An isoleucine ends the target's chain, alongside phenylalanines and charged side chains, at the site this nanobody is modelled to occupy. The target is a bacterial 4a-hydroxytetrahydrobiopterin dehydratase. Every structure and effect on binding described here comes from computation, not experiment.

Target sequence: MWKEEDNRLKRTFKFNDFQEAFAFMTRVAFLAESHNHHPNWSNVYNTVIIELTTHDTGNLITEKDRKLAAAIDAI

Starting nanobody: QVQLVESGGGLVQAGGSLRLSCAASGITFSDYRMAWYRQDPGKQRALVARIGIMGYTDYDDSVKGRFTISRDNAKNTVHLQMNSLKPEDTAVYYCNAVRYDLPEEYWGQGTQVTVSS

Folding the sequences together gives this model.
Amino acid sequence: MWKEEDNRLKRTFKFNDFQEAFAFMTRVAFLAESHNHHPNWSNVYNTVIIELTTHDTGNLITEKDRKLAAAIDAI
Amino acid sequence: QVQLVESGGGLVQAGGSLRLSCAASGITFSDYRMAWYRQDPGKQRALVARIGIMGYTDYDDSVKGRFTISRDNAKNTVHLQMNSLKPEDTAVYYCNAVRYDLPEEYWGQGTQVTVSS
């Protein structure tokens, strides 16, 4: 589940290996572009950390963040 | 034509188990996140469990450790194994399908689960 921390939606995903993590990240990238809303994220091996916030509102959580989080949860 | 058909509901005593199944047709099943929702009388549908296209699962806190969601992409089915059932689990359970890359959402007709004390 996504956590609200520091005006961000944050979630950590763990996969079996890097290939699965990268496939996941590729799907996130296409969703982000189609939503015109992009995460702050990092990847180390099988772990992907995603943070969502809306920069042009002073880094507050908005409906854009919640919609992208819901789409990511469907991956 | 998309169809989601639930089965496996019924009457069970507290502490018992049920296995719900949802058969999907008319979609490319592997492209859909699947979920189970339940609805108490007079309330809105609430998420019970979901499983993404890559197999990542999420559970409502009230069912963690008792319920297990799984999917079989070869058979176009999603299942909810419900163990240690409580009277509070009594509800209509709905199968839900959401396409990960488009705003397409489908619902089944629901199956009644009744847990007697």

Numbering runs sequentially along each chain, without an antibody scheme, and residues are the binder's unless marked as the target's. At the start, CDR2 places Ile53 and Met54 against the target's terminal Ile75, while Arg50 and Asp58 form salt bridges with target Asp73 and Arg11, respectively. Arg33 in CDR1 and Tyr100 in CDR3 rest on target Ala74.

## Candidate 1

Is Ile53Pro/Tyr100Arg likely to strengthen binding? No, it probably weakens it, and no reliable pose emerges. In the parent sequence, the best design so far, Ile53 makes a backbone hydrogen bond with target Ile75, and Tyr100 hydrogen-bonds to target Arg27. Proline may distort that backbone, while arginine would bring like charges together.

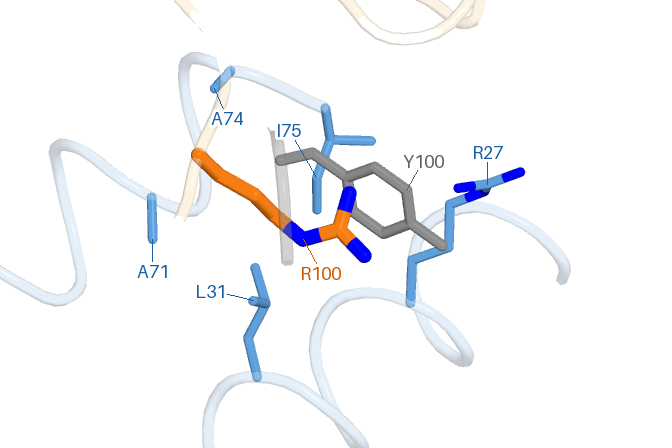
Tyr100Arg is shown with the old side chain gray, the new one orange, and target residues including Arg27 and Ala74 blue. Only one of the repeated predictions is pictured each time, with dashes for its possible hydrogen bonds; some don't hold up in repeat predictions, and the text doesn't count them.

## Candidate 2

Would Gly52Asn/Met54Tyr hurt the binder's grip? Yes, it is predicted to weaken binding. Gly52 grazes target Ala74 and Ile75, and Met54 lies against target Glu20, Phe24 and Ile75. Both replacements add bulk to CDR2, but the variant cannot be placed reliably, and the old contacts do not explain the loss.

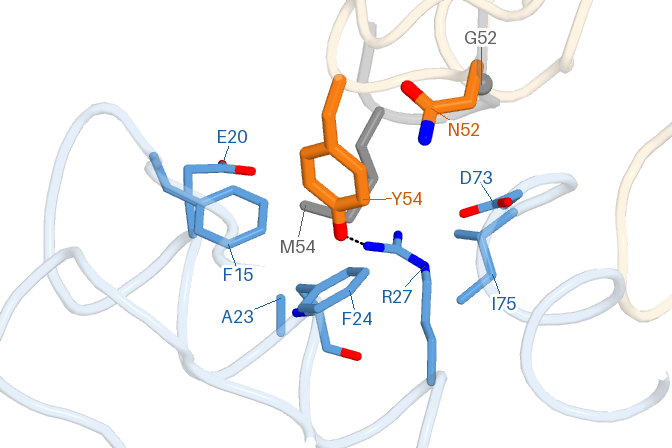
Gly52Asn/Met54Tyr appears beside target Phe24 and Ile75.

## Candidate 3

How does Thr57Trp/Tyr100Asp bind compared with the parent sequence? It is modelled to bind more weakly, with an uncertain pose. Thr57 only brushes target Arg11, and tryptophan needs much more room. Aspartate might attract target Arg27, but would probably surrender the tyrosine's packing on target Ala74.

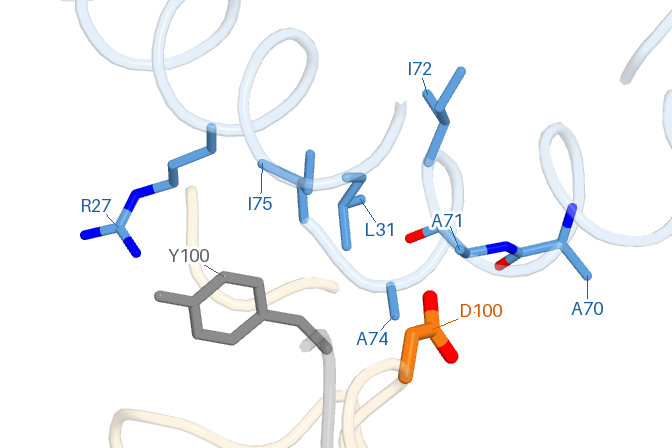
Tyr100Asp is overlaid on the earlier pose near target Arg27 and Ala74.

## Candidate 4

Does Tyr56Gln/Asp101Met raise, lower or preserve binding? It roughly preserves predicted binding, so the parent sequence stays. Gln56 gives up the tyrosine's packing on target Phe13 and its hydrogen bond to the target's Lys14 backbone. Met101 reaches target Phe30 and Leu31, where aspartate had no lasting contact. A hydrophobic gain in CDR3 may offset the CDR2 loss.

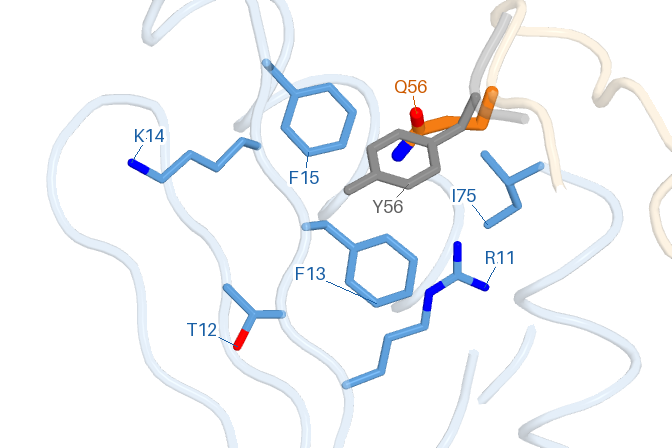
Tyr56Gln is drawn with target Phe13 and Lys14.

## Candidate 5

Does Tyr56Asn/Thr57Asn improve on the parent sequence? No, computed binding declines, and the pose is unresolved. Asparagine is probably too short to reproduce the contacts of Tyr56 with target Phe13 and Lys14. Since candidate 4 tolerates losing those, albeit with new contacts elsewhere, replacing Thr57 may also matter.

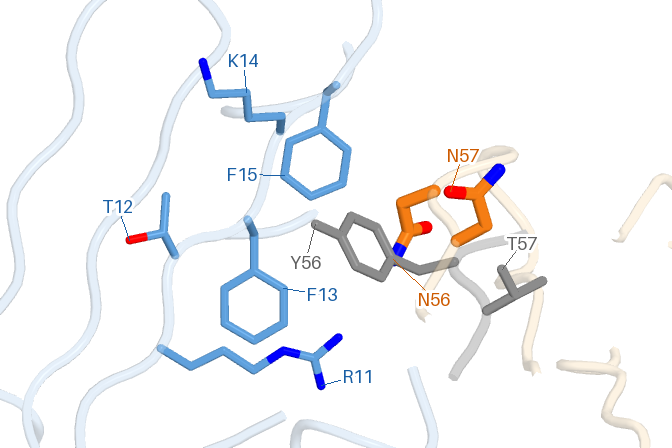
Tyr56Asn/Thr57Asn appears along target Arg11 through Phe15.

## Candidate 6

Is Met54Tyr/Gly55Arg likely to strengthen binding? Yes, the prediction improves, and this becomes the parent sequence. Tyr54 keeps the methionine's partners, adds packing on target Phe15 and hydrogen-bonds to target Arg27. An aromatic ring plausibly suits this phenylalanine-lined patch. Tyr100 also gains contact with target Ile75. Arg55 has no steady partner, yet tyrosine cannot take sole credit, as it also appears in candidate 2.

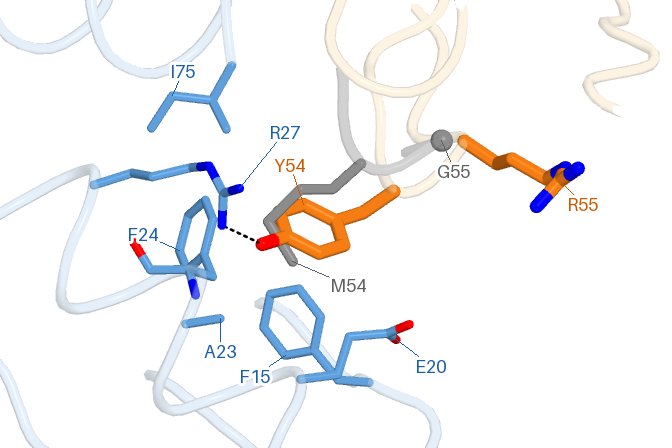
Met54Tyr/Gly55Arg is shown with target Phe15, Phe24 and Arg27.

## Candidate 7

Would Tyr54Lys/Tyr100Met loosen the binder's grip? Yes, predicted binding falls sharply, leaving no dependable pose. Both tyrosines touch target Ile75, and Tyr100 also spreads over target Arg27, Phe30, Leu31 and Ala74. Flexible chains may cover these surfaces poorly, and lysine would bring charge into a largely nonpolar patch.

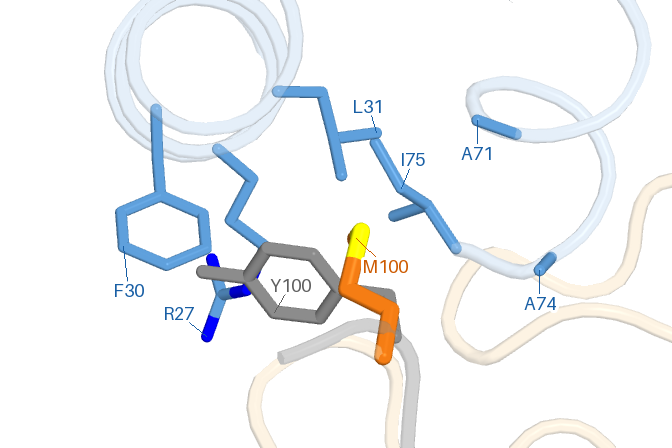
Tyr100Met is overlaid on the earlier pose near target Leu31 and Ala74.

## Candidate 8

How does Tyr54Trp/Tyr100Lys compare with the parent sequence? It is expected to bind far more weakly, and its placement is uncertain. Tryptophan remains aromatic but may be too large beside target Phe15 and Phe24. Lys100 would replace a well-packed ring with a positive charge near target Arg27. Either could be responsible.

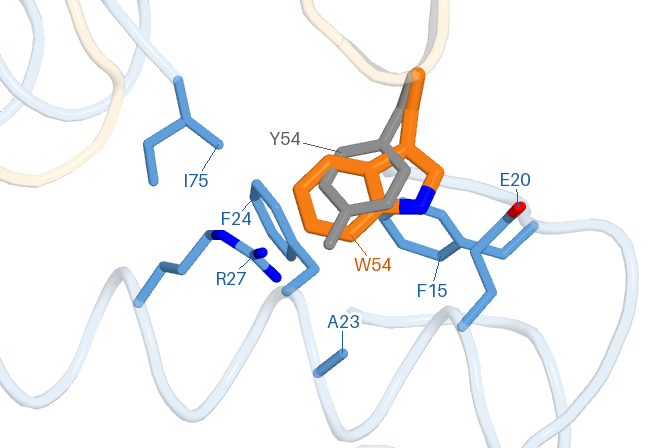
Tyr54Trp is overlaid on the earlier pose beside target Phe15 and Phe24.

## Candidate 9

Does Val98Tyr/Tyr100Leu/Asp101Val raise, lower or preserve binding? It greatly lowers predicted binding. In the parent sequence, Val98 skims target Ala74, Tyr100 covers the surface around target Leu31, and Asp101 meets target Phe30. No trustworthy pose results, but moving the large ring to position 98 might crowd CDR3.

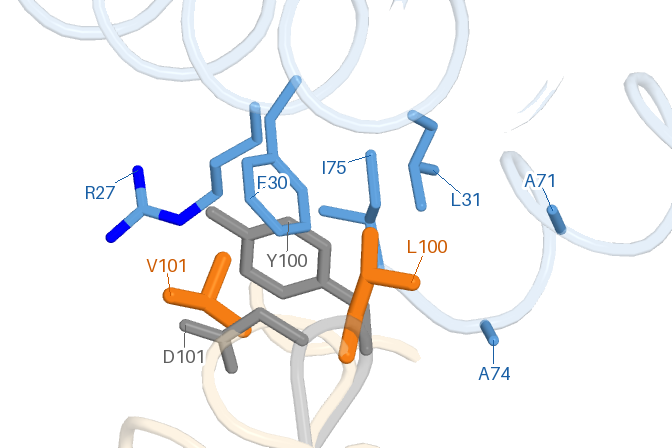
Tyr100Leu/Asp101Val is overlaid on the earlier pose by target Phe30 and Leu31.

## Candidate 10

Does Tyr56Ser/Tyr100Phe improve binding? No, computed binding is on a par, and neither change is kept. Ser56 touches target Phe15 in place of target Phe13 and Lys14. Phe100 retains the tyrosine's packing except on target Phe30. This suggests that neither the ring at position 56 nor the hydroxyl at position 100 is essential.

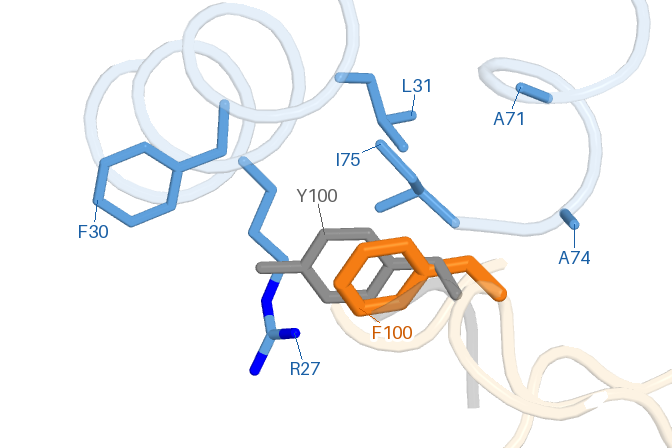
Tyr100Phe is drawn with target Arg27, Phe30 and Leu31.

## Candidate 11

Is Arg33Leu/Arg50Tyr/Tyr100Gln likely to strengthen binding? No, it probably weakens it greatly, and the model settles on no pose. The changes alter the side chain that CDR1 rests on target Ala74, remove the charge pairing with target Asp73, and offer target Leu31 a polar amide. Their separate costs cannot be untangled.

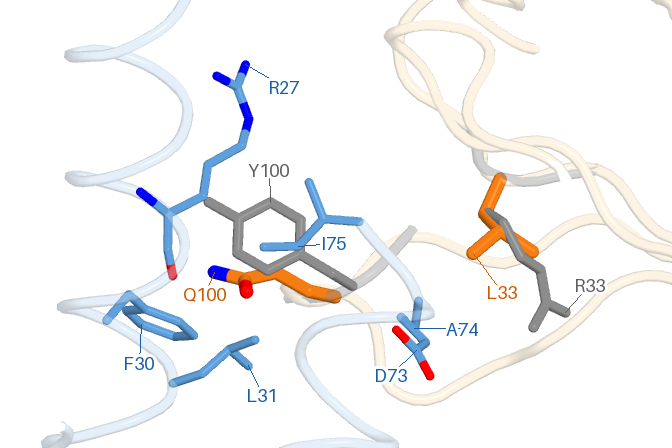
Arg33Leu/Tyr100Gln is overlaid on the earlier pose near target Leu31 and Ala74.

## Candidate 12

Would Arg50Ser/Ile53Met/Tyr100His hurt the binder's grip? Yes, weaker binding is predicted. Ser50 loses the salt bridge to target Asp73. Met53 still lies against target Arg27 and Ile75 but lacks the backbone hydrogen bond to the latter. His100 keeps most of the tyrosine's contacts, so the lost polar links may contribute, as may histidine's greater polarity.

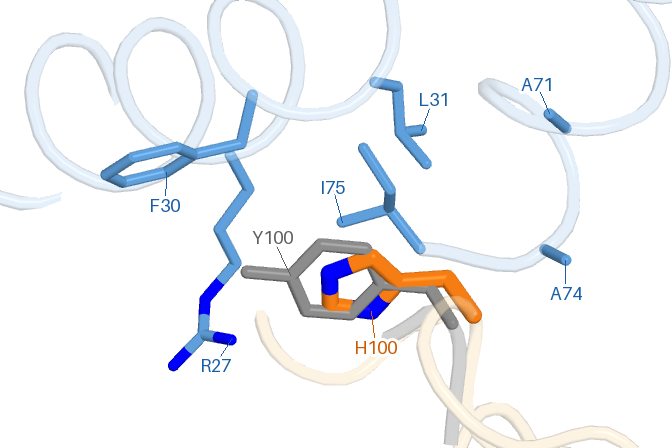
Tyr100His appears with target Arg27, Leu31 and Ile75.

## Candidate 13

How does Gly52Tyr/Tyr54Arg/Tyr100Ile bind relative to the parent sequence? It is modelled to bind far more weakly, without a credible pose. Tyrosine may not fit where Gly52 approaches target Ile75, and Arg54 would put positive charge near target Arg27. The effect of the smaller, still hydrophobic Ile100 cannot be separated from these.

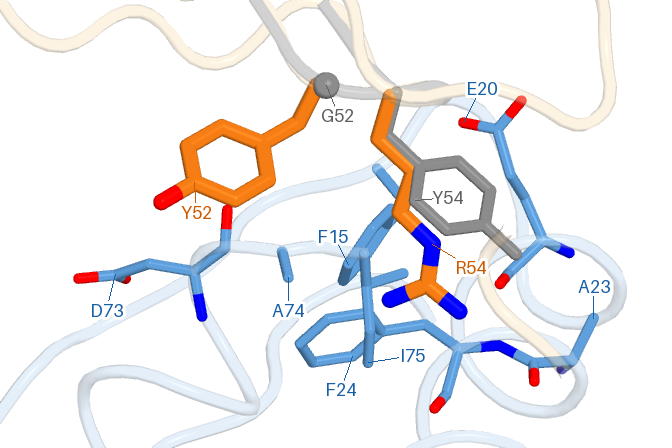
Gly52Tyr/Tyr54Arg is overlaid on the earlier pose beside target Phe24 and Ile75.

## Candidate 14

Does Arg50Pro/Tyr56Gly raise, lower or preserve binding? It raises predicted binding, and both changes join the parent sequence. Pro50 trades the salt bridge with target Asp73 for packing on target Met1, while Gly56 only grazes target Lys14 and Phe15.

Elsewhere, Leu47 meets target Met1, Arg55 leans on target Glu20, and Arg33 hydrogen-bonds to the target's Asp73 backbone, although Tyr54 loses its hydrogen bond to target Arg27. Removing two large side chains may let the binder settle differently.

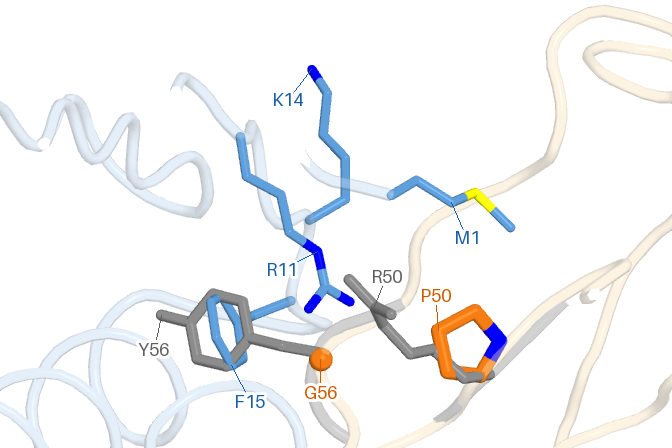
Arg50Pro/Tyr56Gly is shown near target Met1 and Lys14, with the old binder laid onto the new pose.

## Candidate 15

Does Thr57Ala/Asp58Tyr improve on the parent sequence? No, computed binding declines steeply, and the pose becomes unreliable. Thr57 pairs backbone to backbone with target Lys14, while Asp58 touches target Met1 and forms a salt bridge with target Arg11. Tyrosine cannot supply that charge, and alanine may support an extended backbone less well than threonine.

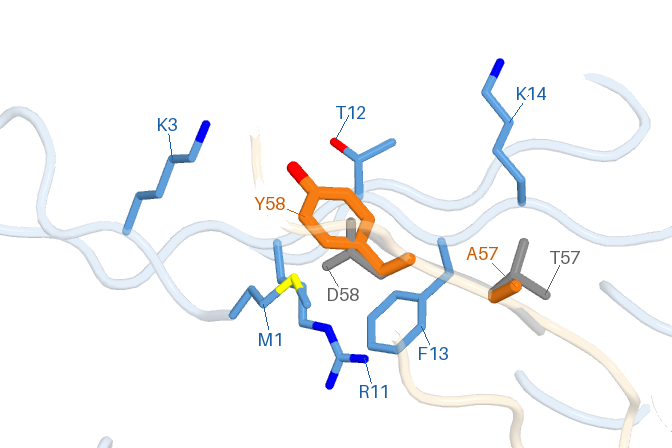
Thr57Ala/Asp58Tyr is overlaid on the earlier pose by target Arg11 and Lys14.

## Candidate 16

Is Gly52Asn/Tyr100Ile/Glu105Pro likely to strengthen binding? Yes, a large gain is predicted, and all three changes are carried forward. Asn52 lightly touches target Phe13, Phe15, Phe24 and Ile75, where glycine reached only the last. Ile100 covers a smaller patch than tyrosine, target Leu31 and Ala74, and position 105 makes no steady contact before or after.

Thr57 gains a further hydrogen bond to the target's Lys14 backbone, perhaps reflecting a better-seated CDR2. Asn52 and Ile100 each appear in earlier losing candidates, so their value may depend on their neighbours.

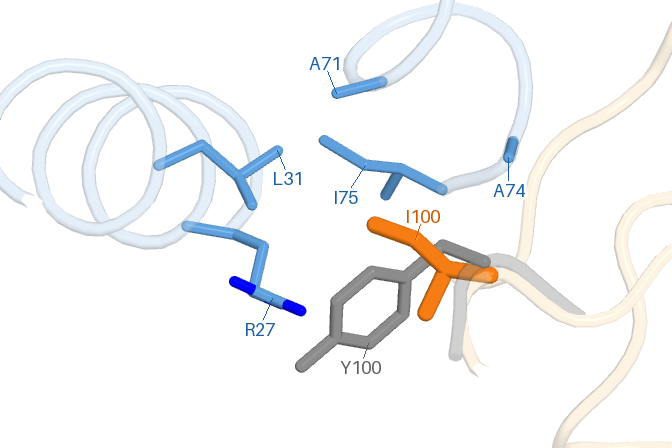
Tyr100Ile is drawn with target Leu31 and Ala74.

## Candidate 17

Would Arg33Val/Tyr54Ile/Tyr59Gly loosen the binder's grip? Yes, binding is expected to be far weaker, with no clear pose. Arg33 now rests on target Ile75, and Tyr54 spans target Phe15, Ala23, Phe24, Arg27 and Ile75. Shorter, branched side chains probably cannot reach as far. Tyr59 merely brushes target Met1, but glycine could slacken its strand.

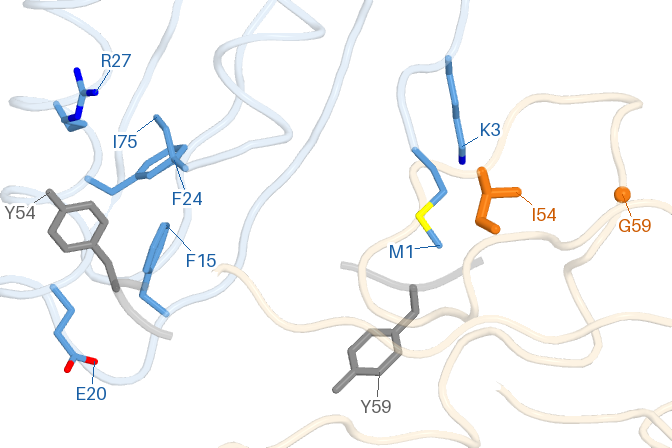
Tyr54Ile/Tyr59Gly is overlaid on the earlier pose near target Met1, Phe15 and Phe24.

## Candidate 18

How does Asn52Ala/Val98Tyr compare with the parent sequence? Its predicted binding is much weaker and its placement doubtful. Alanine may forfeit the light contacts of Asn52 with the target's phenylalanines. Val98 now sits against target Ala74, where tyrosine may be too bulky, a reading that also fits candidate 9.

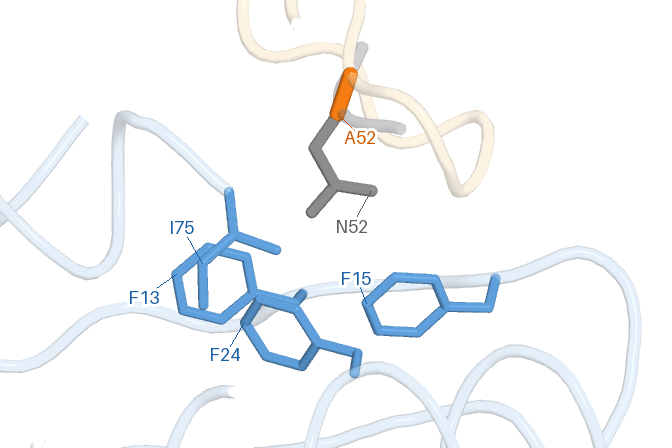
Asn52Ala appears among target Phe13, Phe15, Phe24 and Ile75.

## Candidate 19

Does Ile53Thr/Thr57Leu raise, lower or preserve binding? It lowers computed binding severely, and no firm pose remains. Both original residues make backbone hydrogen bonds, Ile53 with target Ile75 and Thr57 with target Lys14. Thr53 would offer less nonpolar surface, and Leu57 lacks a hydroxyl for the further bond to target Lys14, so both anchors may suffer.

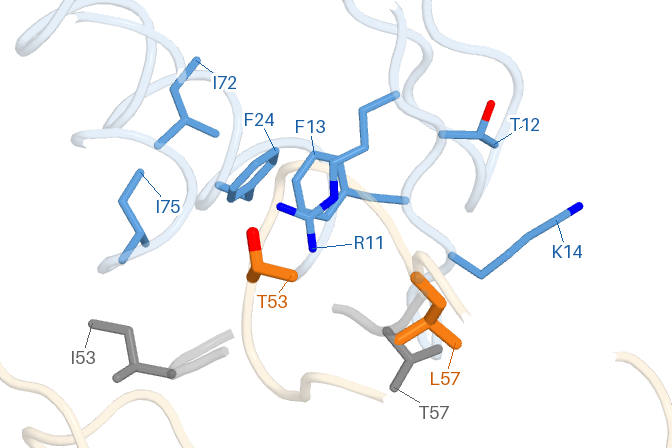
Ile53Thr/Thr57Leu is overlaid on the earlier pose beside target Lys14 and Ile75.

## What the predictions favor

Candidate 16 is the best design overall, predicted to bind far better than the start through a confidently modelled interface. It carries Arg50Pro/Gly52Asn/Met54Tyr/Gly55Arg/Tyr56Gly/Tyr100Ile/Glu105Pro.

Final nanobody: QVQLVESGGGLVQAGGSLRLSCAASGITFSDYRMAWYRQDPGKQRALVAPINIYRGTDYDDSVKGRFTISRDNAKNTVHLQMNSLKPEDTAVYYCNAVRIDLPEPYWGQGTQVTVSS

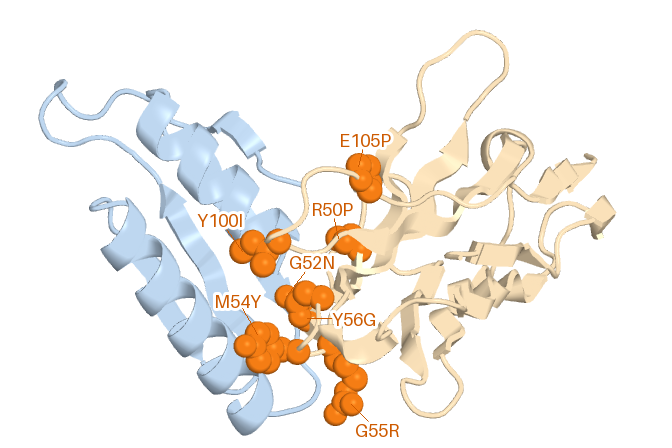
The final complex shows the target in pale blue and the binder in pale orange, with changed side chains as orange spheres.

The predictions favor a binder that surrounds target Ile75 with Arg33, a hydrophobic Ile53 and an aromatic Tyr54 that also reaches target Phe15 and Phe24. Nearby, compact nonpolar Val98 and Ile100 cover target Ala74, with Ile100 extending to target Leu31. Leu47 and Pro50 meet target Met1, and position 56 needs no large side chain.

The favored polar links are hydrogen bonds from Ile53 and Thr57 to the target's backbone, plus salt bridges from Arg55, Asp58 and Asp61 to target Glu20, Arg11 and Lys3, respectively.

Because every candidate combines changes, advice on single positions is inference. With that limit, the predictions argue against charge at position 54, charged or strongly polar side chains at 100, bulky rings at 52 or 98, and replacing Ile53, Tyr54, Thr57 or Asp58.